Client: The target is a DUF2493 domain-containing protein from unclassified Caudoviricetes: MIALVTGGREYRDRRELYGVLDKLHAERSFKFLVHGGARGADRMAHKWAKERGVQPVAMEALWDTEGDPAGTNRNLRMYEFAKPELIIAFSGGRGTANMMKVGYDAKRAGDPVEIIDVEDLSYA

The starting antibody Fv, numbered sequentially along each chain, is: VH: EVQLVQSGAEVKKPGSSVKVSCKASGYTFRSYFISWVRQAPGQGLEWMGEIISSPVILYYAQKFQGRVTITADESTSTAYMELSSLRSEDTAVYYCARVPKKTAVMDYWGQGTLVTVSS VL: NFMLTQPHSVSESPGKTVTISCTRSSGSITSNGVQWYQQRPGSAPTTVIYRNNERPSGVPDRFSGSIDSSSNSASLTISGLKTEDEADYYCQSADRETNPFVFGGGTKLTVL

The two are predicted to dock like this:
Amino acid sequence: MIALVTGGREYRDRRELYGVLDKLHAERSFKFLVHGGARGADRMAHKWAKERGVQPVAMEALWDTEGDPAGTNRNLRMYEFAKPELIIAFSGGRGTANMMKVGYDAKRAGDPVEIIDVEDLSYA
Amino acid sequence: EVQLVQSGAEVKKPGSSVKVSCKASGYTFRSYFISWVRQAPGQGLEWMGEIISSPVILYYAQKFQGRVTITADESTSTAYMELSSLRSEDTAVYYCARVPKKTAVMDYWGQGTLVTVSS
Amino acid sequence: NFMLTQPHSVSESPGKTVTISCTRSSGSITSNGVQWYQQRPGSAPTTVIYRNNERPSGVPDRFSGSIDSSSNSASLTISGLKTEDEADYYCQSADRETNPFVFGGGTKLTVL
């Protein structure tokens, strides 16, 4: 399974991220964990993947050449490249919202992708 | 219990706007979309658009793009649909409905709001 | 974009079985789950079937849903018809490209 992680650059809850990813990995058996290479949730997820023997894949935004839309452009390219079966969204801002929308758009277009909002899990 | 309670009936003149509210209770508001559907007298159901809050994600039906504005206020658990440049053919009952993130089903519906557009 | 076509009306006697069809014009009926809604006069719609054949809590088991991929259609079947089943019935599926909710035109069920 290919999983994609998104979340805020100010995300700091290591216990939540490791707990969620450990549970989902035990259930789904991740081969690759794809993320945007930013600080916060992305960096944390990258560390988690290395510690668990899951291959991390960072796809950084091309800020120098694309400017303000670089994050949005990267999110679409990242989805198109990885075709993840699972998108896991940790708390974040506009970039996280955009990645979730890319996932919902793809799901509505017929892709077999599941989008998990971690905020929904913390009350279960 | 899940409830969606809509604002009351409205009578509007052509060219004006209407804003219908939908107050949700009995569930975590940010965890579900609120969809808007209308039904002209004696006609079928027509989807207009939907919103989920936190983060805000919006979808509009192409037919209504540019005339409809859908908003949500998470602090009051209320969604709004505003339709502008009203015409007589916009006379309809307007419904809000709750939609899960994972399944394209409208699982709970508001009571409906009749909007009458007449000169 | 696609359309969902339903018969305009069906009728049947109490205690009998009726089937309401919902035919998809393009793309496969199996590409998305099909929902069925019941609307009694003067009331908001309610869900009777979702994800092709699942019943919400409180919906009697005499309501059932099915898919026929060879005719590219979904069906709502109501057995043991009761007079309270007299309503309009709508199928619904998702549009994969531009509009996530496509409704059928509706079917008026009369129970004679």

Consultant: All structures and outcomes here come from computation, not from laboratory measurement.

Client: What happens with VH R30F and F33V in CDR-H1, together with VH K101R in CDR-H3?

Consultant: The design ranks lower than the start. Originally, VH R30 and K101 both form salt bridges with target D117 and D120, while VH F33 and K101 rest against target Y104. The variant has no reliable pose. Losing a positive charge and an aromatic contact could each hurt, but no single change can be blamed.

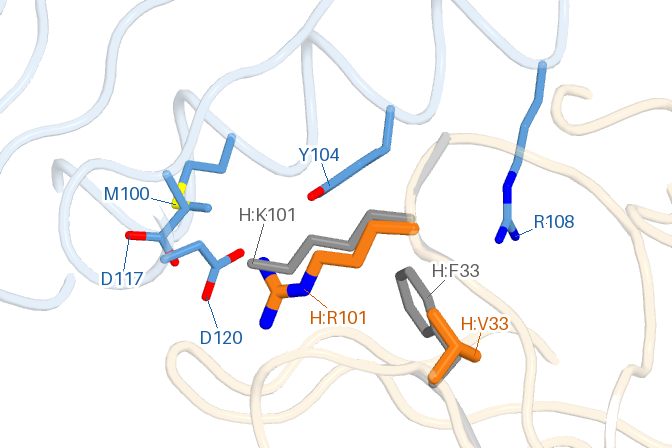
VH K101R and F33V overlaid on the earlier pose, with old side chains gray, new ones orange, and target residues, including Y104, D117 and D120, blue. Dashes in these pictures mark polar contacts in a single prediction; only those that persist from model to model count as bonds in the text.

Client: What about VL N99L, in CDR-L3?

Consultant: It is predicted to be damaging, so the start remains the running best. The asparagine has no stable contact with the target, and the leucine variant cannot be placed with confidence, so the contacts offer no explanation.

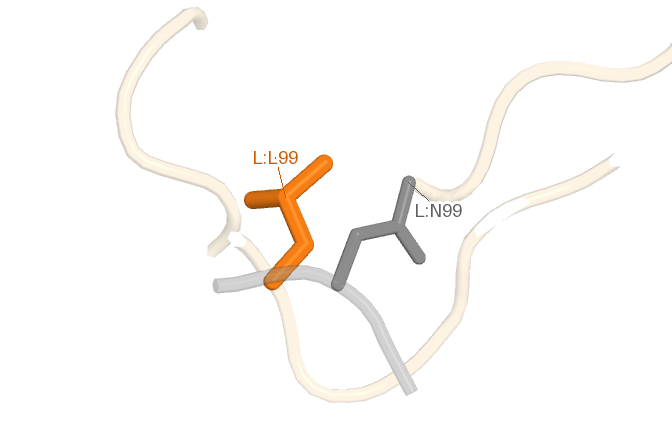
VL N99L, with no target residue near enough to show.

Client: And VH I57V with L58I, in CDR-H2?

Consultant: This pair ranks lower than the start. VH I57 lies against target K101 and Y104, whereas VH L58 only grazes target K101. Valine is one carbon smaller and may fill that space less well, though the new pose is uncertain and the two changes are not separated.

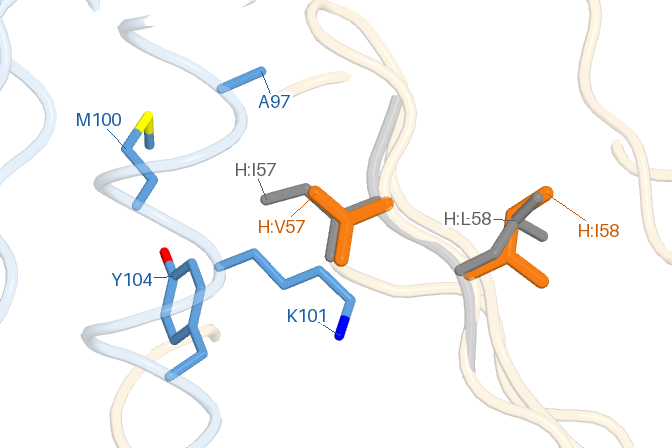
VH I57V and L58I overlaid on the earlier pose, beside target A97, M100, K101 and Y104.

Client: How does VL N99L fare when paired with VL P100A?

Consultant: The modelled interface improves greatly, making this the running best. VL A100 gives up the proline's contact with target R108, but VL L99 now packs against target D105, R108 and A109, with a backbone hydrogen bond to R108. VL F101 also meets that arginine, and VH K102 gains a backbone hydrogen bond to target K107. Since the leucine alone ranks lower, removing the proline probably lets the loop settle where the leucine is useful. Whether the alanine would help alone is unknown.

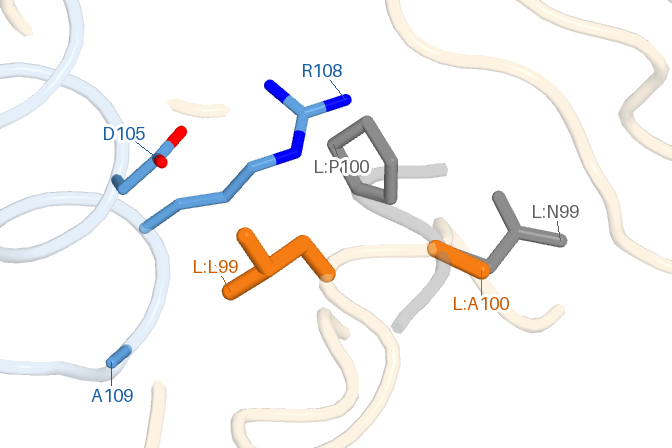
VL N99L and P100A beside target D105, R108 and A109.

Client: On that background, what do VH T103Y, VL L99E and VL F101E do?

Consultant: The design ranks far lower and is set aside. In the running best, VL L99 and F101 both lie against target R108, while VH T103 only brushes target K107. No dependable pose emerges for the variant. Glutamates might seem suited to an arginine, but they replace hydrophobic packing, and one could be repelled by target D105. The bulky tyrosine may also contribute.

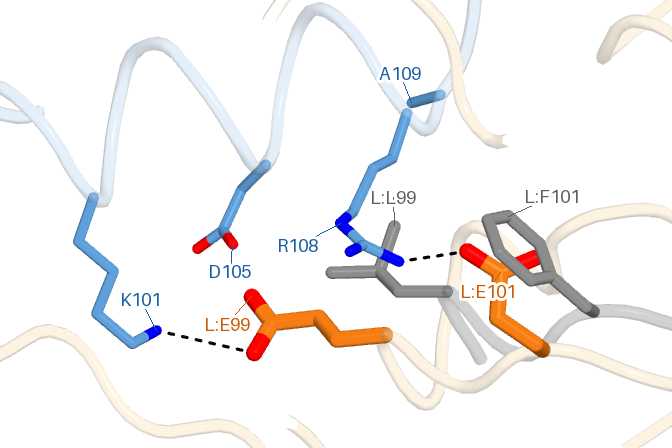
VL L99E and F101E with target K101, D105, R108 and A109.

Client: What comes of VH I52L, in CDR-H2?

Consultant: It is predicted to be advantageous and joins the running best. The isoleucine makes no lasting contact, whereas leucine reaches target Y104. The two are the same size, so the different branch point probably suits the ring better. Elsewhere, VH Y59 gains a hydrogen bond to the backbone of target D105, and VH K102 loses its packing against target E114.

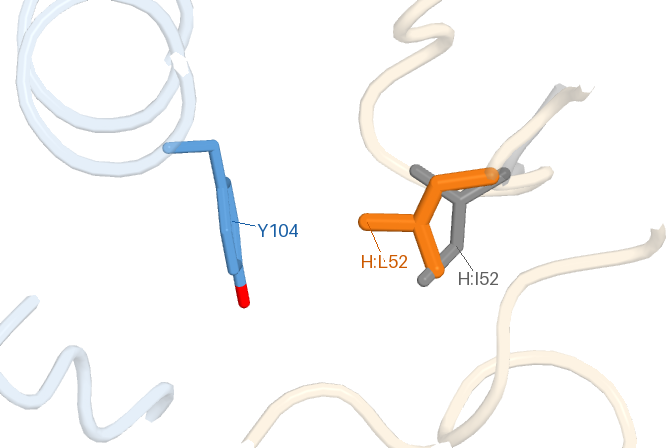
VH I52L beside target Y104.

Client: How about VH F33M, VH K102Y and VL L99Y together?

Consultant: The modelled interface deteriorates sharply, and none is kept. VH M33 loses the phenylalanine's contact with target Y104. VH Y102 exchanges a salt bridge to target E114 and a backbone hydrogen bond to target K107 for packing against target Y104, K107 and I115. VL Y99 still meets target D105 and R108, but not A109.

New polar contacts appear elsewhere, yet VH K101 also leaves target Y104, and VH Y59 loses its bond to the backbone of target D105. Disturbed packing around target Y104 is a plausible cause, though the changes are not isolated.

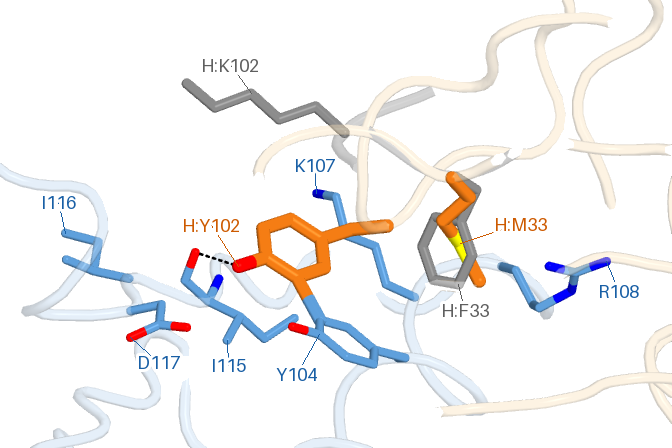
VH K102Y and F33M, with the earlier binder overlaid on the new pose, near target Y104, K107, R108 and I115.

Client: What is predicted for VL T98N with F101L, in CDR-L3?

Consultant: They rank lower than the running best. Neither residue at VL position 98 engages the target consistently. VL F101 packs against target R108, which leucine scarcely reaches, suggesting that a flat aromatic ring is the better partner for this arginine.

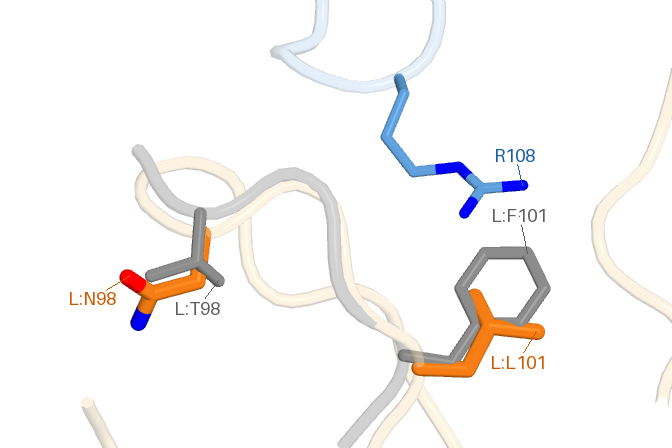
VL F101L and T98N with target R108.

Client: And VH I57Q with VH K102H?

Consultant: That pair is predicted to be severely damaging and is dropped. VH I57 normally packs against target K101 and Y104, while VH K102 bonds with target K107 and E114. Glutamine makes a hydrophobic position polar, and histidine is shorter than lysine and mostly uncharged. Either could matter, but there is no trustworthy pose to show how.

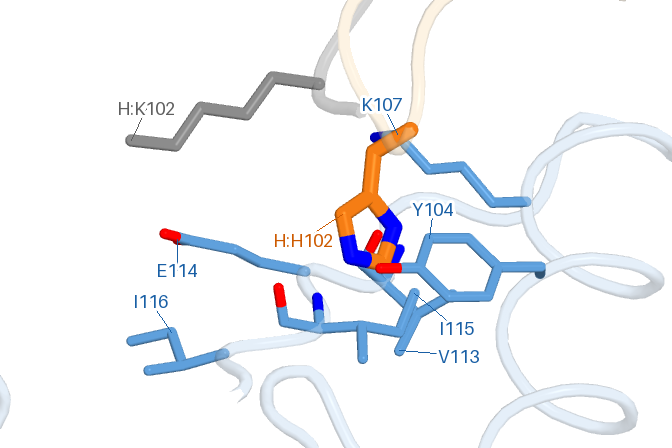
VH K102H overlaid on the earlier pose, near target Y104, K107, E114 and I115.

Client: What follows from VH P100S and A104L in CDR-H3, plus VL F101Y?

Consultant: The design ranks higher, and all three changes enter the running best. VH L104 packs against target K107 and R108, where alanine has no regular contact. VL Y101 keeps a ring against target R108 and adds a hydrogen bond to it. VH position 100 makes no steady contact before or after. The fuller enclosure of the arginine plausibly outweighs the loss of the salt bridge between VH K102 and target E114, but the credit belongs to the set.

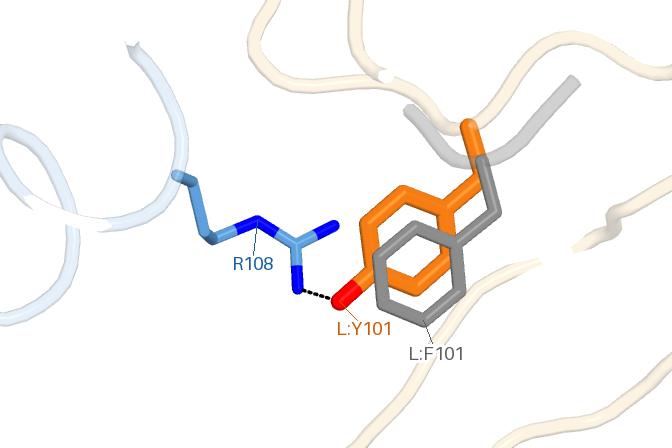
VL F101Y beside target R108.

Client: How do VH Y59E in CDR-H2 and VL A94E in CDR-L3 compare with that?

Consultant: They rank far lower. Both glutamates find salt bridges, VH E59 with target K101 and VL E94 with target R108, which the alanine hardly touches. However, the tyrosine's hydrogen bonds to target D105 and its packing against R108 disappear, and VH E59 puts a negative charge near that aspartate. VL L99 also loses its backbone hydrogen bond to target R108. The added salt bridges apparently cannot repay these costs.

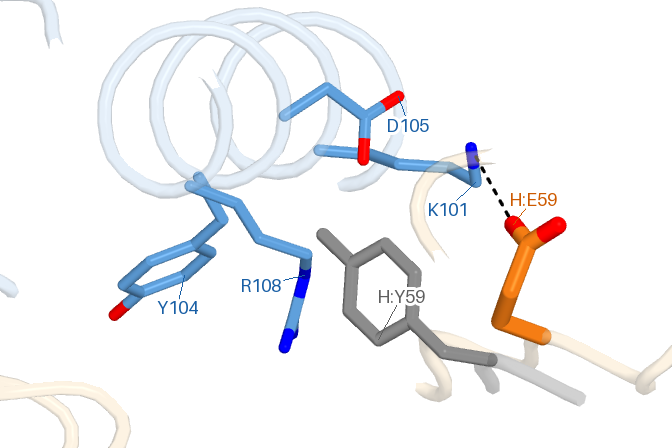
VH Y59E among target K101, Y104, D105 and R108.

Client: What does VL L99D do on its own?

Consultant: The modelled interface deteriorates, so leucine stays. Aspartate preserves the backbone hydrogen bond to target R108 but loses the packing against target D105, R108 and A109. It also sits close to the like-charged D105, whose backbone no longer bonds with VH Y59. Lost packing and repulsion are the likely reasons.

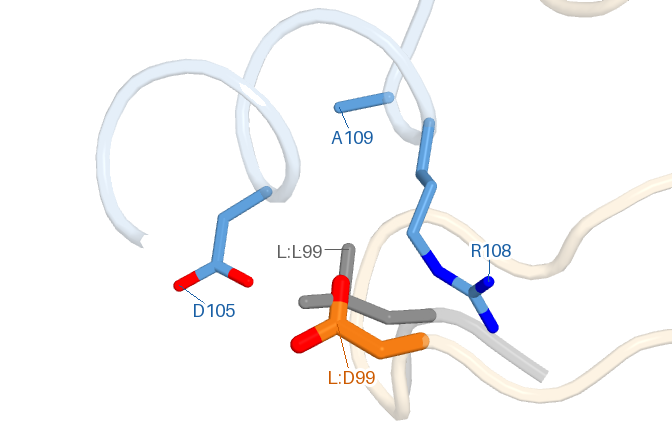
VL L99D beside target D105, R108 and A109.

Client: What about VH S100D in CDR-H3 with VL G33H in CDR-L1?

Consultant: The pair is predicted to be tolerated, ranking about level with the running best, which stays as it is. Neither position holds a contact with the target before or after, which fits the lack of effect.

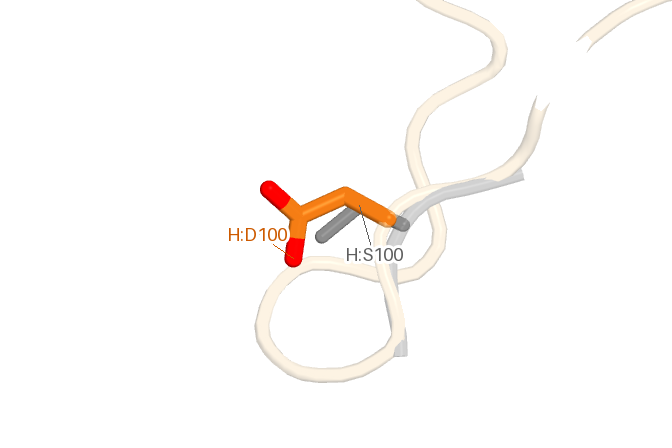
VH S100D, with no target residue near enough to show.

Client: And VL L99Y by itself?

Consultant: It ranks about the same, and leucine is retained. Tyrosine loses the contact with target A109 but keeps the packing against target D105 and R108 and the backbone hydrogen bond. Either large, uncharged side chain seems to serve. This also points toward the VH changes as the trouble in the earlier design containing VL L99Y, although the background differs.

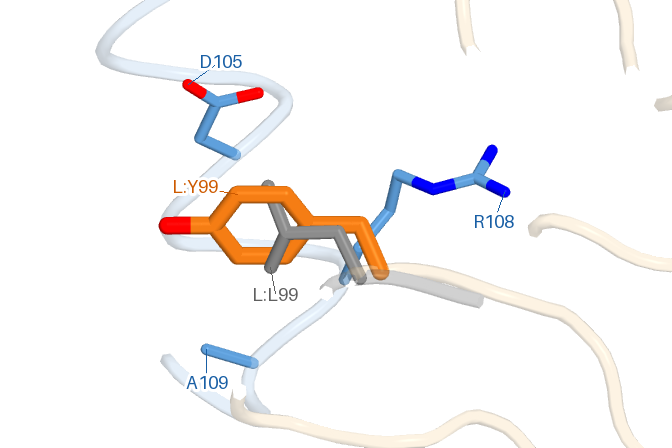
VL L99Y beside target D105, R108 and A109.

Client: How does VH R30Y, in CDR-H1, fare?

Consultant: The modelled interface holds about level, and the change is not carried forward. Arginine's salt bridges to target D117, E119 and D120 give way to a hydrogen bond to the E119 backbone and packing against D120. VH S31 also gains a hydrogen bond to target S122. These contacts appear to make up for the lost charge.

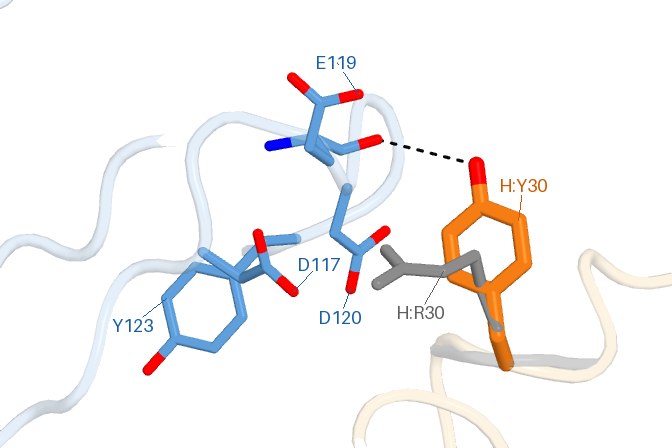
VH R30Y with target D117, E119, D120 and Y123.

Client: Which design ranks highest overall?

Consultant: The one carrying VH I52L, P100S and A104L with VL N99L, P100A and F101Y. It ranks far higher than the start, and its interface is predicted with confidence. Its sequence is: VH: EVQLVQSGAEVKKPGSSVKVSCKASGYTFRSYFISWVRQAPGQGLEWMGEILSSPVILYYAQKFQGRVTITADESTSTAYMELSSLRSEDTAVYYCARVSKKTLVMDYWGQGTLVTVSS VL: NFMLTQPHSVSESPGKTVTISCTRSSGSITSNGVQWYQQRPGSAPTTVIYRNNERPSGVPDRFSGSIDSSSNSASLTISGLKTEDEADYYCQSADRETLAYVFGGGTKLTVL

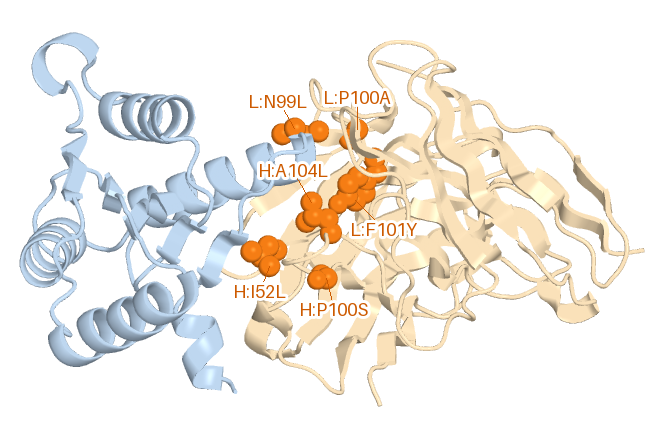
The whole final complex, with the target pale blue, the binder pale orange, and side chains that differ from the start as orange spheres.

Client: So what does this target want from a binder?

Consultant: The predictions favor hydrophobic and aromatic packing along the target helix from A97 to A109, supported by hydrogen bonds. Around target D105 and R108, they favor tyrosine at VH 59, an aromatic ring at VL 101, and leucine or tyrosine at VL 99, with alanine rather than proline at VL 100. VH L104 adds packing there, and VH E50 supplies a salt bridge, though neither is assessed alone. Around target Y104, the preferred set is VH F33, L52, I57 and K101. At the target's acidic patch of D117, E119 and D120, either arginine or tyrosine serves at VH 30.

The predictions disfavor acidic side chains near target D105, even where a new salt bridge forms. They also argue against shrinking the hydrophobic side chains that meet target Y104 and R108 or making them strongly polar, although most of that evidence comes from combined changes.